# Fitting a nanobody to an acylphosphatase

How can one binding surface suit both oily side chains, which favor burial, and polar groups, which give up water only at a cost? That is the problem posed by this site on an acylphosphatase from Methylococcaceae, where leucine, valine and tyrosine lie alongside arginine, histidine and lysine.

Target sequence: MNTIHIIVSGRVQGVYFRAHTKKQAIKQGITGFVSNKKDGSVEIVACANQQSLDSFVSWCNKGPLLAKVSNVLVNDHSITESFTQFEIR

Starting nanobody (VHH) sequence: EVQLVESGGGLVQTGDSLRLSCAASGSISSDGIWAWFRQAPGKQRELVARVKNPDNIYYADFAKVRFTISRDTAKQTVYLQMSSLRPEDTAVYYCAVVDPYGGYWGQGTQVTVSS

Backbone model:
């Protein structure tokens, strides 16, 4: 089980990115959260096994059909918080 | 099962106008974002315009002056009014909708603009 921090940049807000991220996360057994940042990017914290995280990051490079993702930045995240579900914040 | 059905495409001459329509069968959330995309031969599909409500509309640069997107929420229909058509507007035009529950594509309608 790993936790990663993801920043998704591009035309990614106002296209239901967060709603579709939650749907994808539940499908792949991922816990954590997604939120819109003030700079126009989408922030995700995702906790799962590495196979699920790799697949989830692959999805983040595409997003929902109206999104135009220009960059996905992934870093390992400190595990000071535990998650039991995937939330939209 | 949502299906999107485009209509209004065809063969026109440079300078003509054309109105595309797209209607949904099945339920789309009233919060849906409706869009038109196009794909010319040998090119990638590109966004033409999208609309959520009258205060939330986006046009690609090539469409800003000549095209107008609108929707009729009661009829679950989106329109694309195209004016001053040029041969480079020749493409298959696709309707699309995204809402919190899913994303949907139409089958496309051909627009061909002759010189």

On the target, R11, G14, V15, Y16, P64, L65 and L66 lie in loops, while A19, H20 and K23 are helical. Numbering is sequential along each chain and follows no antibody scheme. All structures and binding effects here are computed, not measured.

Each candidate is built from, and compared with, the best design so far, called the parent sequence. Swaps always refer to the binder, whose three binding loops are CDR1, CDR2 and CDR3.

## I33F

What happens when an aromatic ring replaces the isoleucine at position 33 of CDR1? I33F is predicted to destabilize the complex severely, and the parent sequence stays as it is.

The binder's I33 rests against the target's V15, Y16 and L66. With phenylalanine there is no reliably modelled binding arrangement, so no new contacts can be read. A reasonable inference is that the larger, rigid ring does not fit this space, even though it is also hydrophobic.

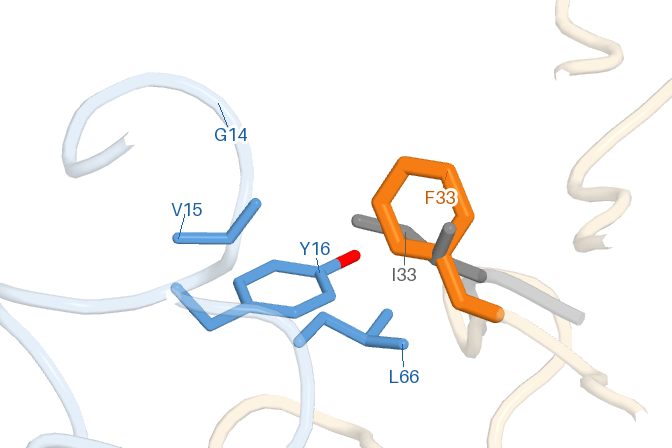
The I33F swap with target residues G14, V15, Y16 and L66, showing the old side chain in gray, the new one in orange and the target's residues in blue. Each close-up shows one of several predicted models, with close polar atoms joined by dashes; only those that persist from model to model count as bonds in the text.

## D31T and G32A

How does CDR1 respond to threonine at 31 together with alanine at 32? The pair is predicted to destabilize the complex and is dropped.

The binder's D31 makes a backbone hydrogen bond to the target's Y16. Threonine keeps it and adds another hydrogen bond to the same residue, while position 32 only grazes Y16 as either glycine or alanine. These contacts do not explain the setback, and neither swap can be blamed alone.

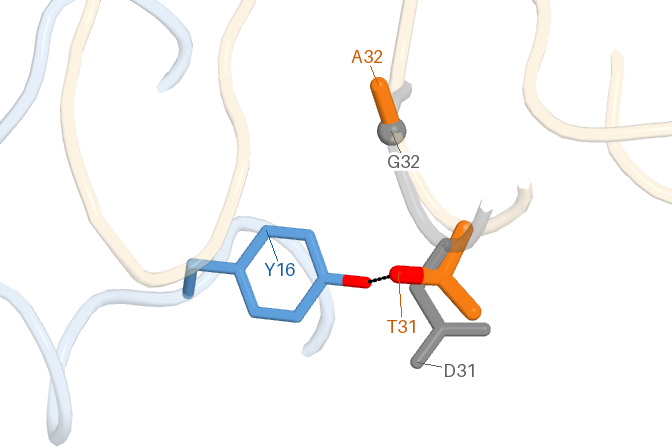
D31T and G32A beside the target's Y16.

## D31S

What does serine do at CDR1 position 31, with its neighbor left alone? D31S leaves predicted stability about the same, so the parent sequence stands.

Like threonine, serine carries a hydroxyl group, retains the backbone bond to the target's Y16 and forms an additional hydrogen bond with it. Such a bond may simply replace one made with water, which would leave little net gain.

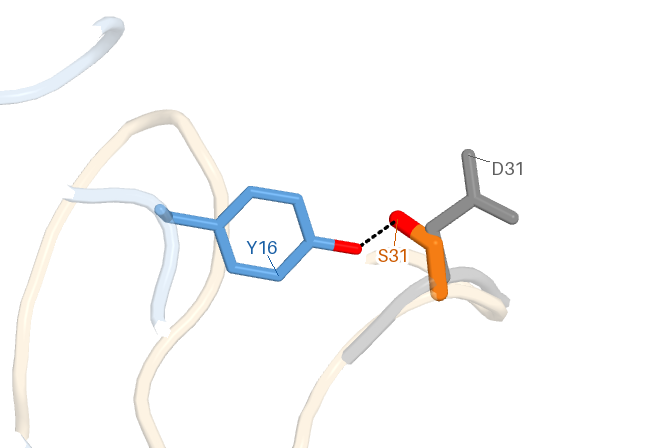
D31S beside the target's Y16.

## I33V and K52G

What follows from shortening two side chains, with I33V in CDR1 and K52G in CDR2? The prediction is a less stable complex, and neither swap is kept.

Valine still meets the target's Y16 and L66 but no longer reaches V15. Glycine at 52 gives up the lysine's faint contact with Y16. Elsewhere, the binder's A35 settles against the target's L66, while its V98 loses contact with L65. Looser hydrophobic packing may be responsible, though a more flexible CDR2 could also contribute.

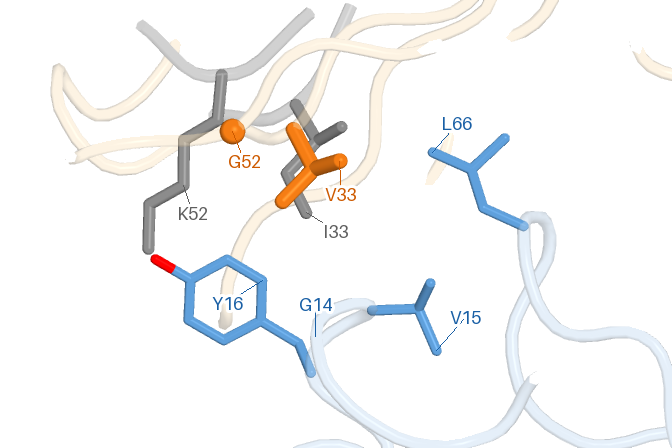
I33V and K52G with target residues G14, V15, Y16 and L66.

## D31E and Y104W

How does the binder fare with a longer acid at 31 in CDR1 and a larger ring at 104 in CDR3? Together, D31E and Y104W are predicted to stabilize the complex, and both enter the parent sequence.

E31 makes the same backbone hydrogen bond to the target's Y16 as aspartate does. W104, like the tyrosine it replaces, only brushes the target's L65. The contacts therefore offer no explanation, and the gain belongs to the pair.

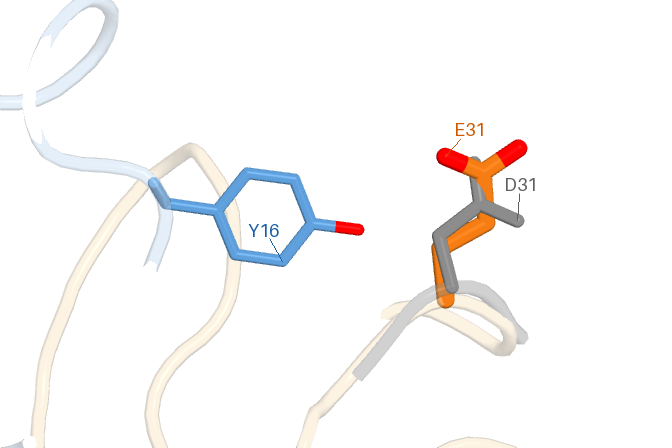
D31E beside the target's Y16.

## R50D

What is the effect of reversing the charge at position 50 in CDR2? R50D is predicted to stabilize the complex and is carried forward.

The binder's R50 holds a positive charge close to the target's positive R11. Aspartate turns that encounter into a salt bridge and also lies against the target's L66, while the binder's A96 gains contact with L65. Because this swap comes alone, the benefit is its own, most plausibly from exchanging repulsion for attraction.

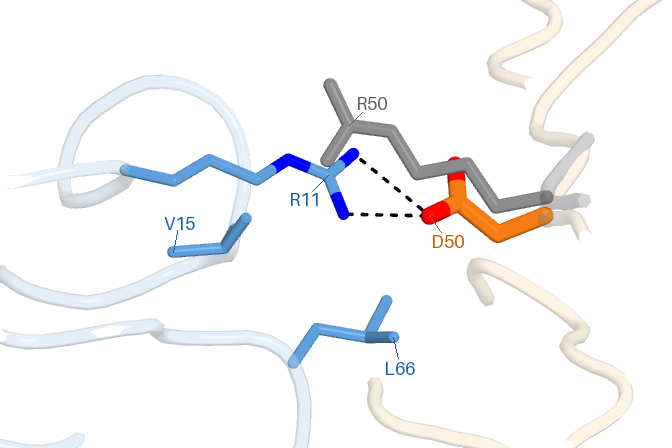
R50D with target residues R11, V15 and L66.

## P100A and Y101E

What if CDR3 trades its proline at 100 for alanine and its tyrosine at 101 for glutamate? A more stable complex is predicted, and this candidate becomes the parent sequence.

Alanine preserves the proline's contact with the target's Y16. At 101, a backbone hydrogen bond to the target's K23 gives way to a salt bridge with that lysine, and the binder's V98 now reaches Y16 as well. The new charge pair is a likely contributor, but removing the proline may also let the loop settle differently.

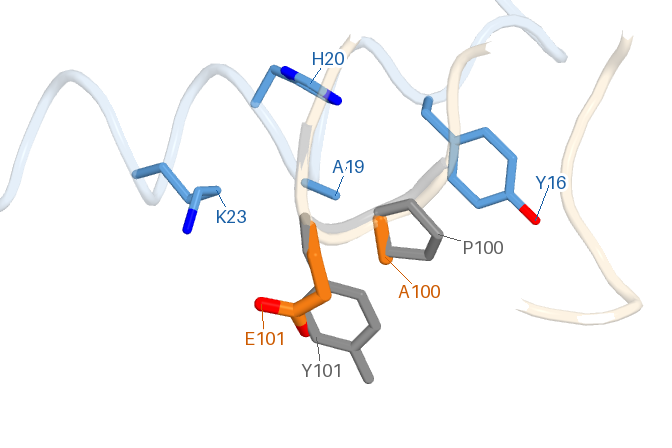
P100A and Y101E with target residues Y16, A19, H20 and K23.

## E31D and D50R

What happens when CDR1 position 31 and CDR2 position 50 return to their starting residues? E31D with D50R is predicted to destabilize the complex greatly, so E31 and D50 stay.

D31 keeps the backbone bond to the target's Y16 and adds a further hydrogen bond. R50, however, replaces the salt bridge to the target's R11 with a meeting of like charges, and the binder's A96 parts from L65. Given the result for R50D alone, position 50 probably accounts for much of the loss, although a share from 31 cannot be excluded.

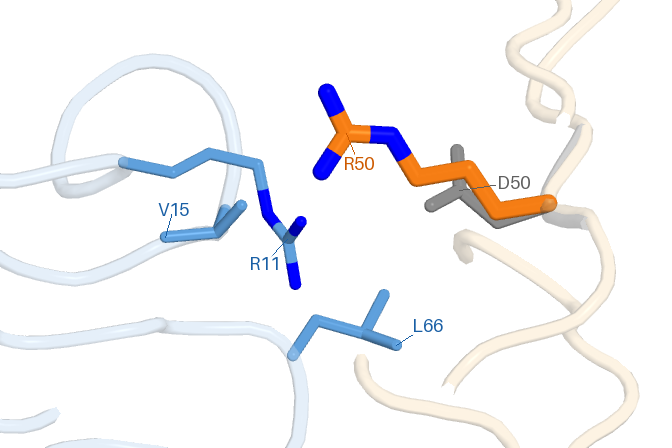
D50R with target residues R11, V15 and L66.

## G32A

Does adding a methyl group at CDR1 position 32 matter on its own? G32A is predicted to leave stability essentially unchanged and is not adopted.

Alanine, like glycine, makes only glancing contact with the target's Y16. This hints that the earlier loss with D31T and G32A involves the threonine or the combination, but the parent sequence has changed since then, so the comparison is imperfect.

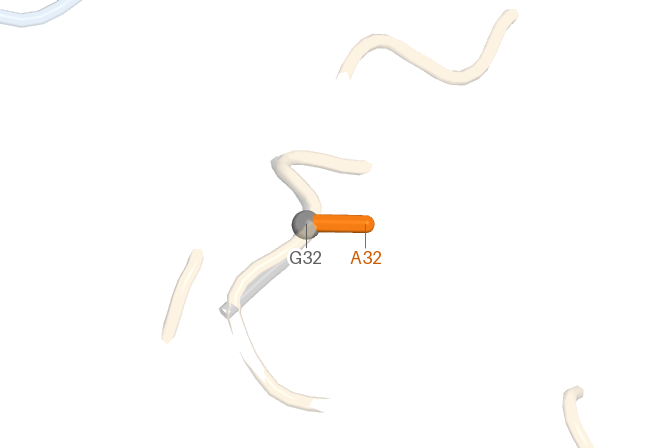
The G32A swap, with no target residue near enough to be drawn.

## G32A and D55N

What if G32A in CDR1 is joined by D55N, which removes a negative charge from CDR2? The complex is predicted to be about as stable as before, and the parent sequence is retained.

A32 again just skims the target's Y16, and position 55 has no lasting contact with the target as either acid or amide. Unlike D50, the binder's D55 has no charged partner across the interface, which may be why its charge seems dispensable.

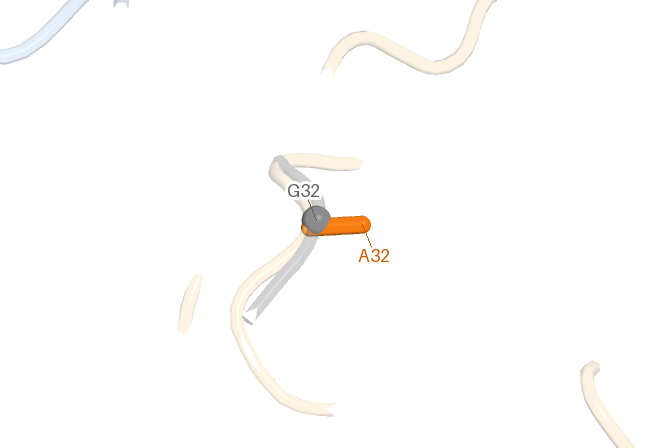
G32A in close-up, with no target residue within drawing range.

## D50L

How does a hydrophobic leucine perform at position 50 in CDR2? D50L is predicted to destabilize the complex, so aspartate remains.

Leucine loses both the salt bridge to the target's R11 and the contact with L66, and finds no steady partner of its own. The binder's I33 picks up the target's V15, but its A96 loses L65. Taken with the arginine results, this suggests that avoiding repulsion is only part of what aspartate offers, and that the attraction itself matters.

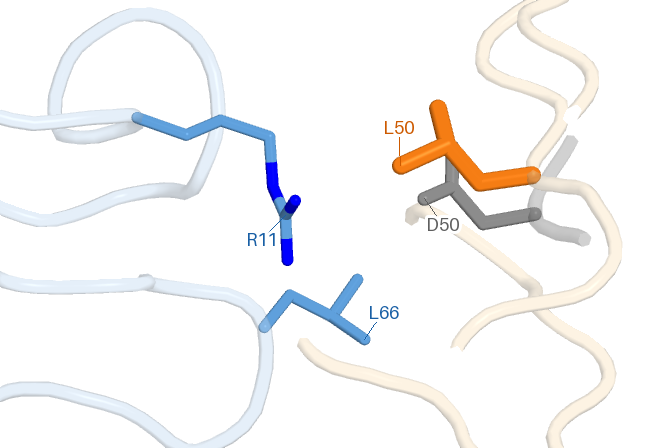
D50L with target residues R11 and L66.

## V98A and D99N

What comes of trimming V98 to alanine while changing D99 to asparagine in CDR3? A large destabilization of the complex is predicted, and both swaps are discarded.

The binder's V98 nestles among the target's Y16, H20, L65 and L66, whereas alanine reaches only the leucines. N99 preserves the backbone hydrogen bond to H20. The disturbance also spreads: the binder's A96 leaves L65, and its E101 falls back from a salt bridge to a backbone hydrogen bond with K23. Losing the valine's central packing is a plausible cause, though the lost charge at 99 is not tested separately.

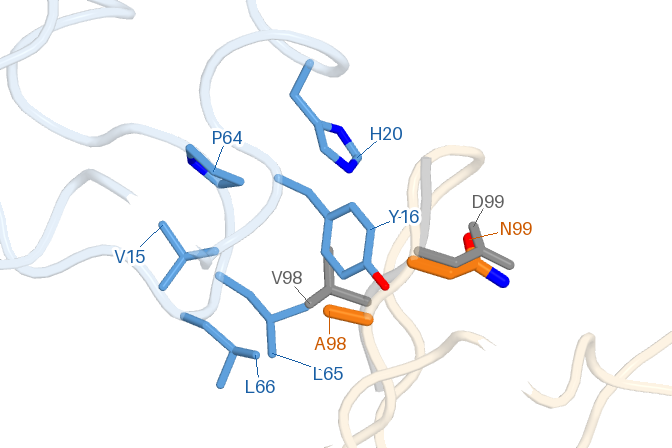
V98A and D99N with target residues V15, Y16, H20, P64, L65 and L66.

## S30R

What does a long, positive side chain do at position 30 in CDR1? S30R makes no appreciable difference to predicted stability and is left out.

Neither serine nor arginine engages the target consistently. A positive charge appears to be tolerated here, in contrast to position 50, presumably because it does not face a like charge on the target.

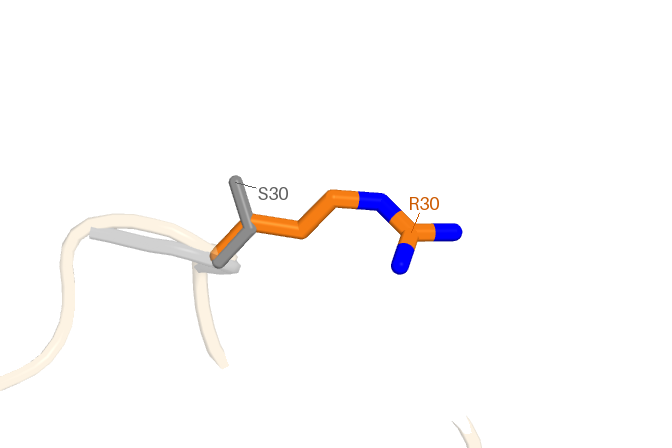
The S30R swap, with no target residue close enough to show.

## E101Q and G103A

How does CDR3 take glutamine at 101 along with alanine at 103? These swaps are predicted to destabilize the complex, and the parent sequence keeps E101 and G103.

Glutamine is close to glutamate in size but uncharged, and the salt bridge to the target's K23 is replaced by a backbone hydrogen bond. Where the binder's G103 lightly touches the target's H20 and L65, alanine sits against L65. The lost charge pair may outweigh that added contact, or the loop may need glycine at 103. This candidate cannot distinguish the two.

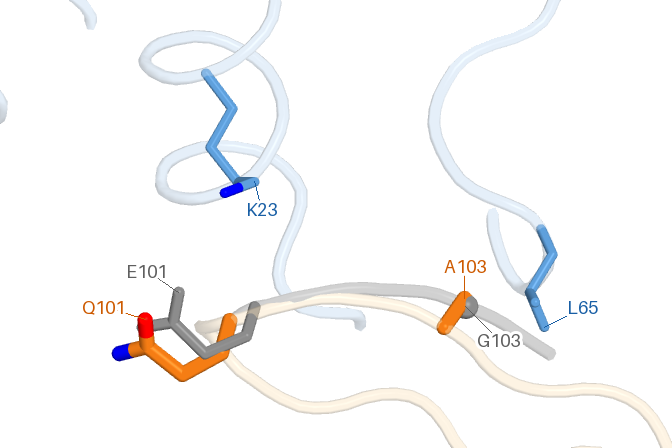
G103A and E101Q with target residues K23 and L65.

## D55N

What does D55N in CDR2 do by itself? Predicted stability holds roughly level, and the swap is not carried forward.

Neither residue forms a persistent contact with the target. The result agrees with those for G32A alone and for the two together, so there is no sign that a gain from one masks a loss from the other.

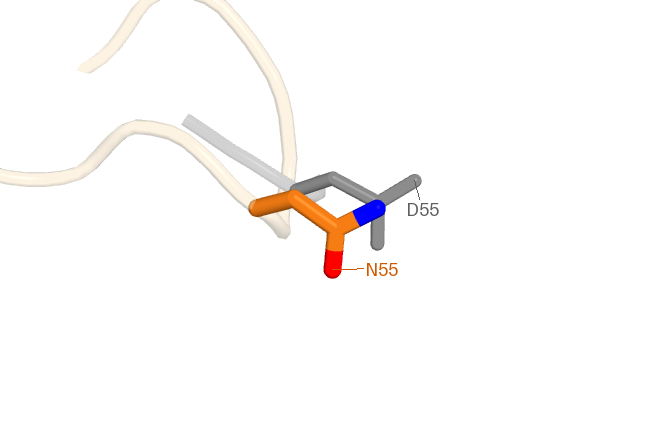
The D55N swap, with no target residue near enough to appear.

## Y58F and G103K

What results from removing the hydroxyl of Y58 in CDR2 and placing lysine at 103 in CDR3? The combination is predicted to destabilize the complex and is set aside.

Either ring at 58 lies against the target's R11. K103 makes fuller contact with the target's L65 than glycine does, and the binder's I33 gains V15, but its A96 loses L65 and its V98 loses H20. A side chain at 103 may nudge CDR3 out of position. Both candidates that replace this glycine do worse, but each carries a second swap, so the inference is tentative.

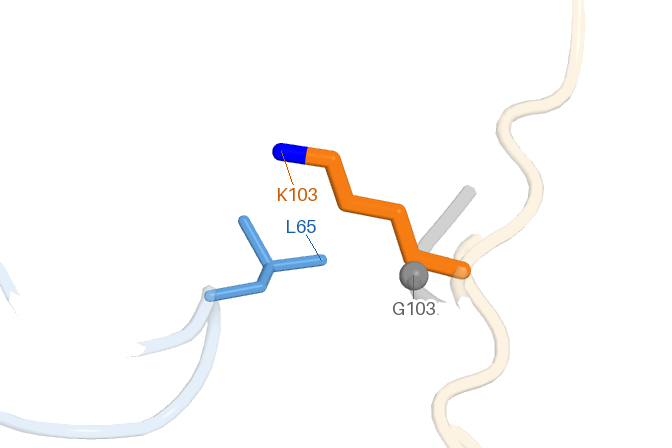
G103K beside the target's L65.

## G32V

How does a branched valine fare at position 32 in CDR1? G32V is predicted to destabilize the complex sharply, so glycine stays.

Valine loses even the glycine's slight contact with the target's Y16. The effects reach CDR3, where the binder's A96 separates from L65 and its V98 from Y16 and H20. Since alanine is tolerated in the same parent sequence, valine's bulk or its narrower backbone preferences probably distort CDR1 and shift the neighboring loop.

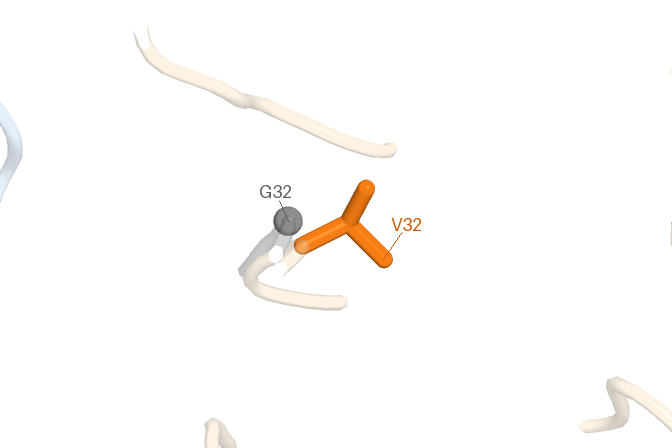
The G32V swap, with no target residue close enough to be drawn.

## The final design

The best design overall is the candidate that introduces P100A and Y101E, which also carries D31E, Y104W and R50D. It is predicted to form a far more stable complex than the starting nanobody, and its interface is modelled with confidence.

Final sequence: EVQLVESGGGLVQTGDSLRLSCAASGSISSEGIWAWFRQAPGKQRELVADVKNPDNIYYADFAKVRFTISRDTAKQTVYLQMSSLRPEDTAVYYCAVVDAEGGWWGQGTQVTVSS

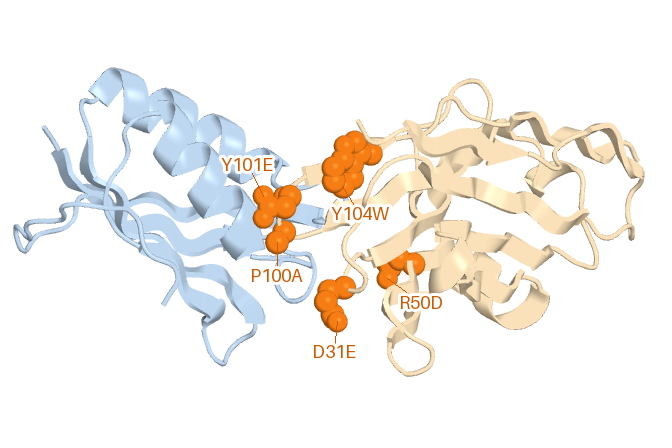
The whole final complex, with the target in pale blue, the binder in pale orange and the side chains that differ from the start as orange spheres.

## What this target wants from a binder

The predictions favor acids facing the target's positive charges. The clearest case is the binder's D50 opposite R11, where aspartate outperforms both leucine and arginine. The binder's E101 opposite K23 points the same way, although it is only tested alongside other swaps.

They also favor medium-sized, branched hydrophobic side chains at binder positions 33 and 98. I33 covers the target's Y16 and L66, and V98 spans Y16, H20, L65 and L66. Around them, the binder's F37 meets L66, its A96 and W105 meet L65, its A100 meets Y16, and its Y58 lies against R11. Binder positions 31 and 99 supply backbone hydrogen bonds to Y16 and H20, which persist with each side chain tried there.

The predictions argue against a positive charge at 50, a bulky ring at 33 and valine at 32. Less firmly, they disfavor shrinking 33 or 98 and replacing the glycine at 103. Extra hydrogen bonds from position 31, and swaps at the noncontacting positions 30 and 55, bring no predicted gain.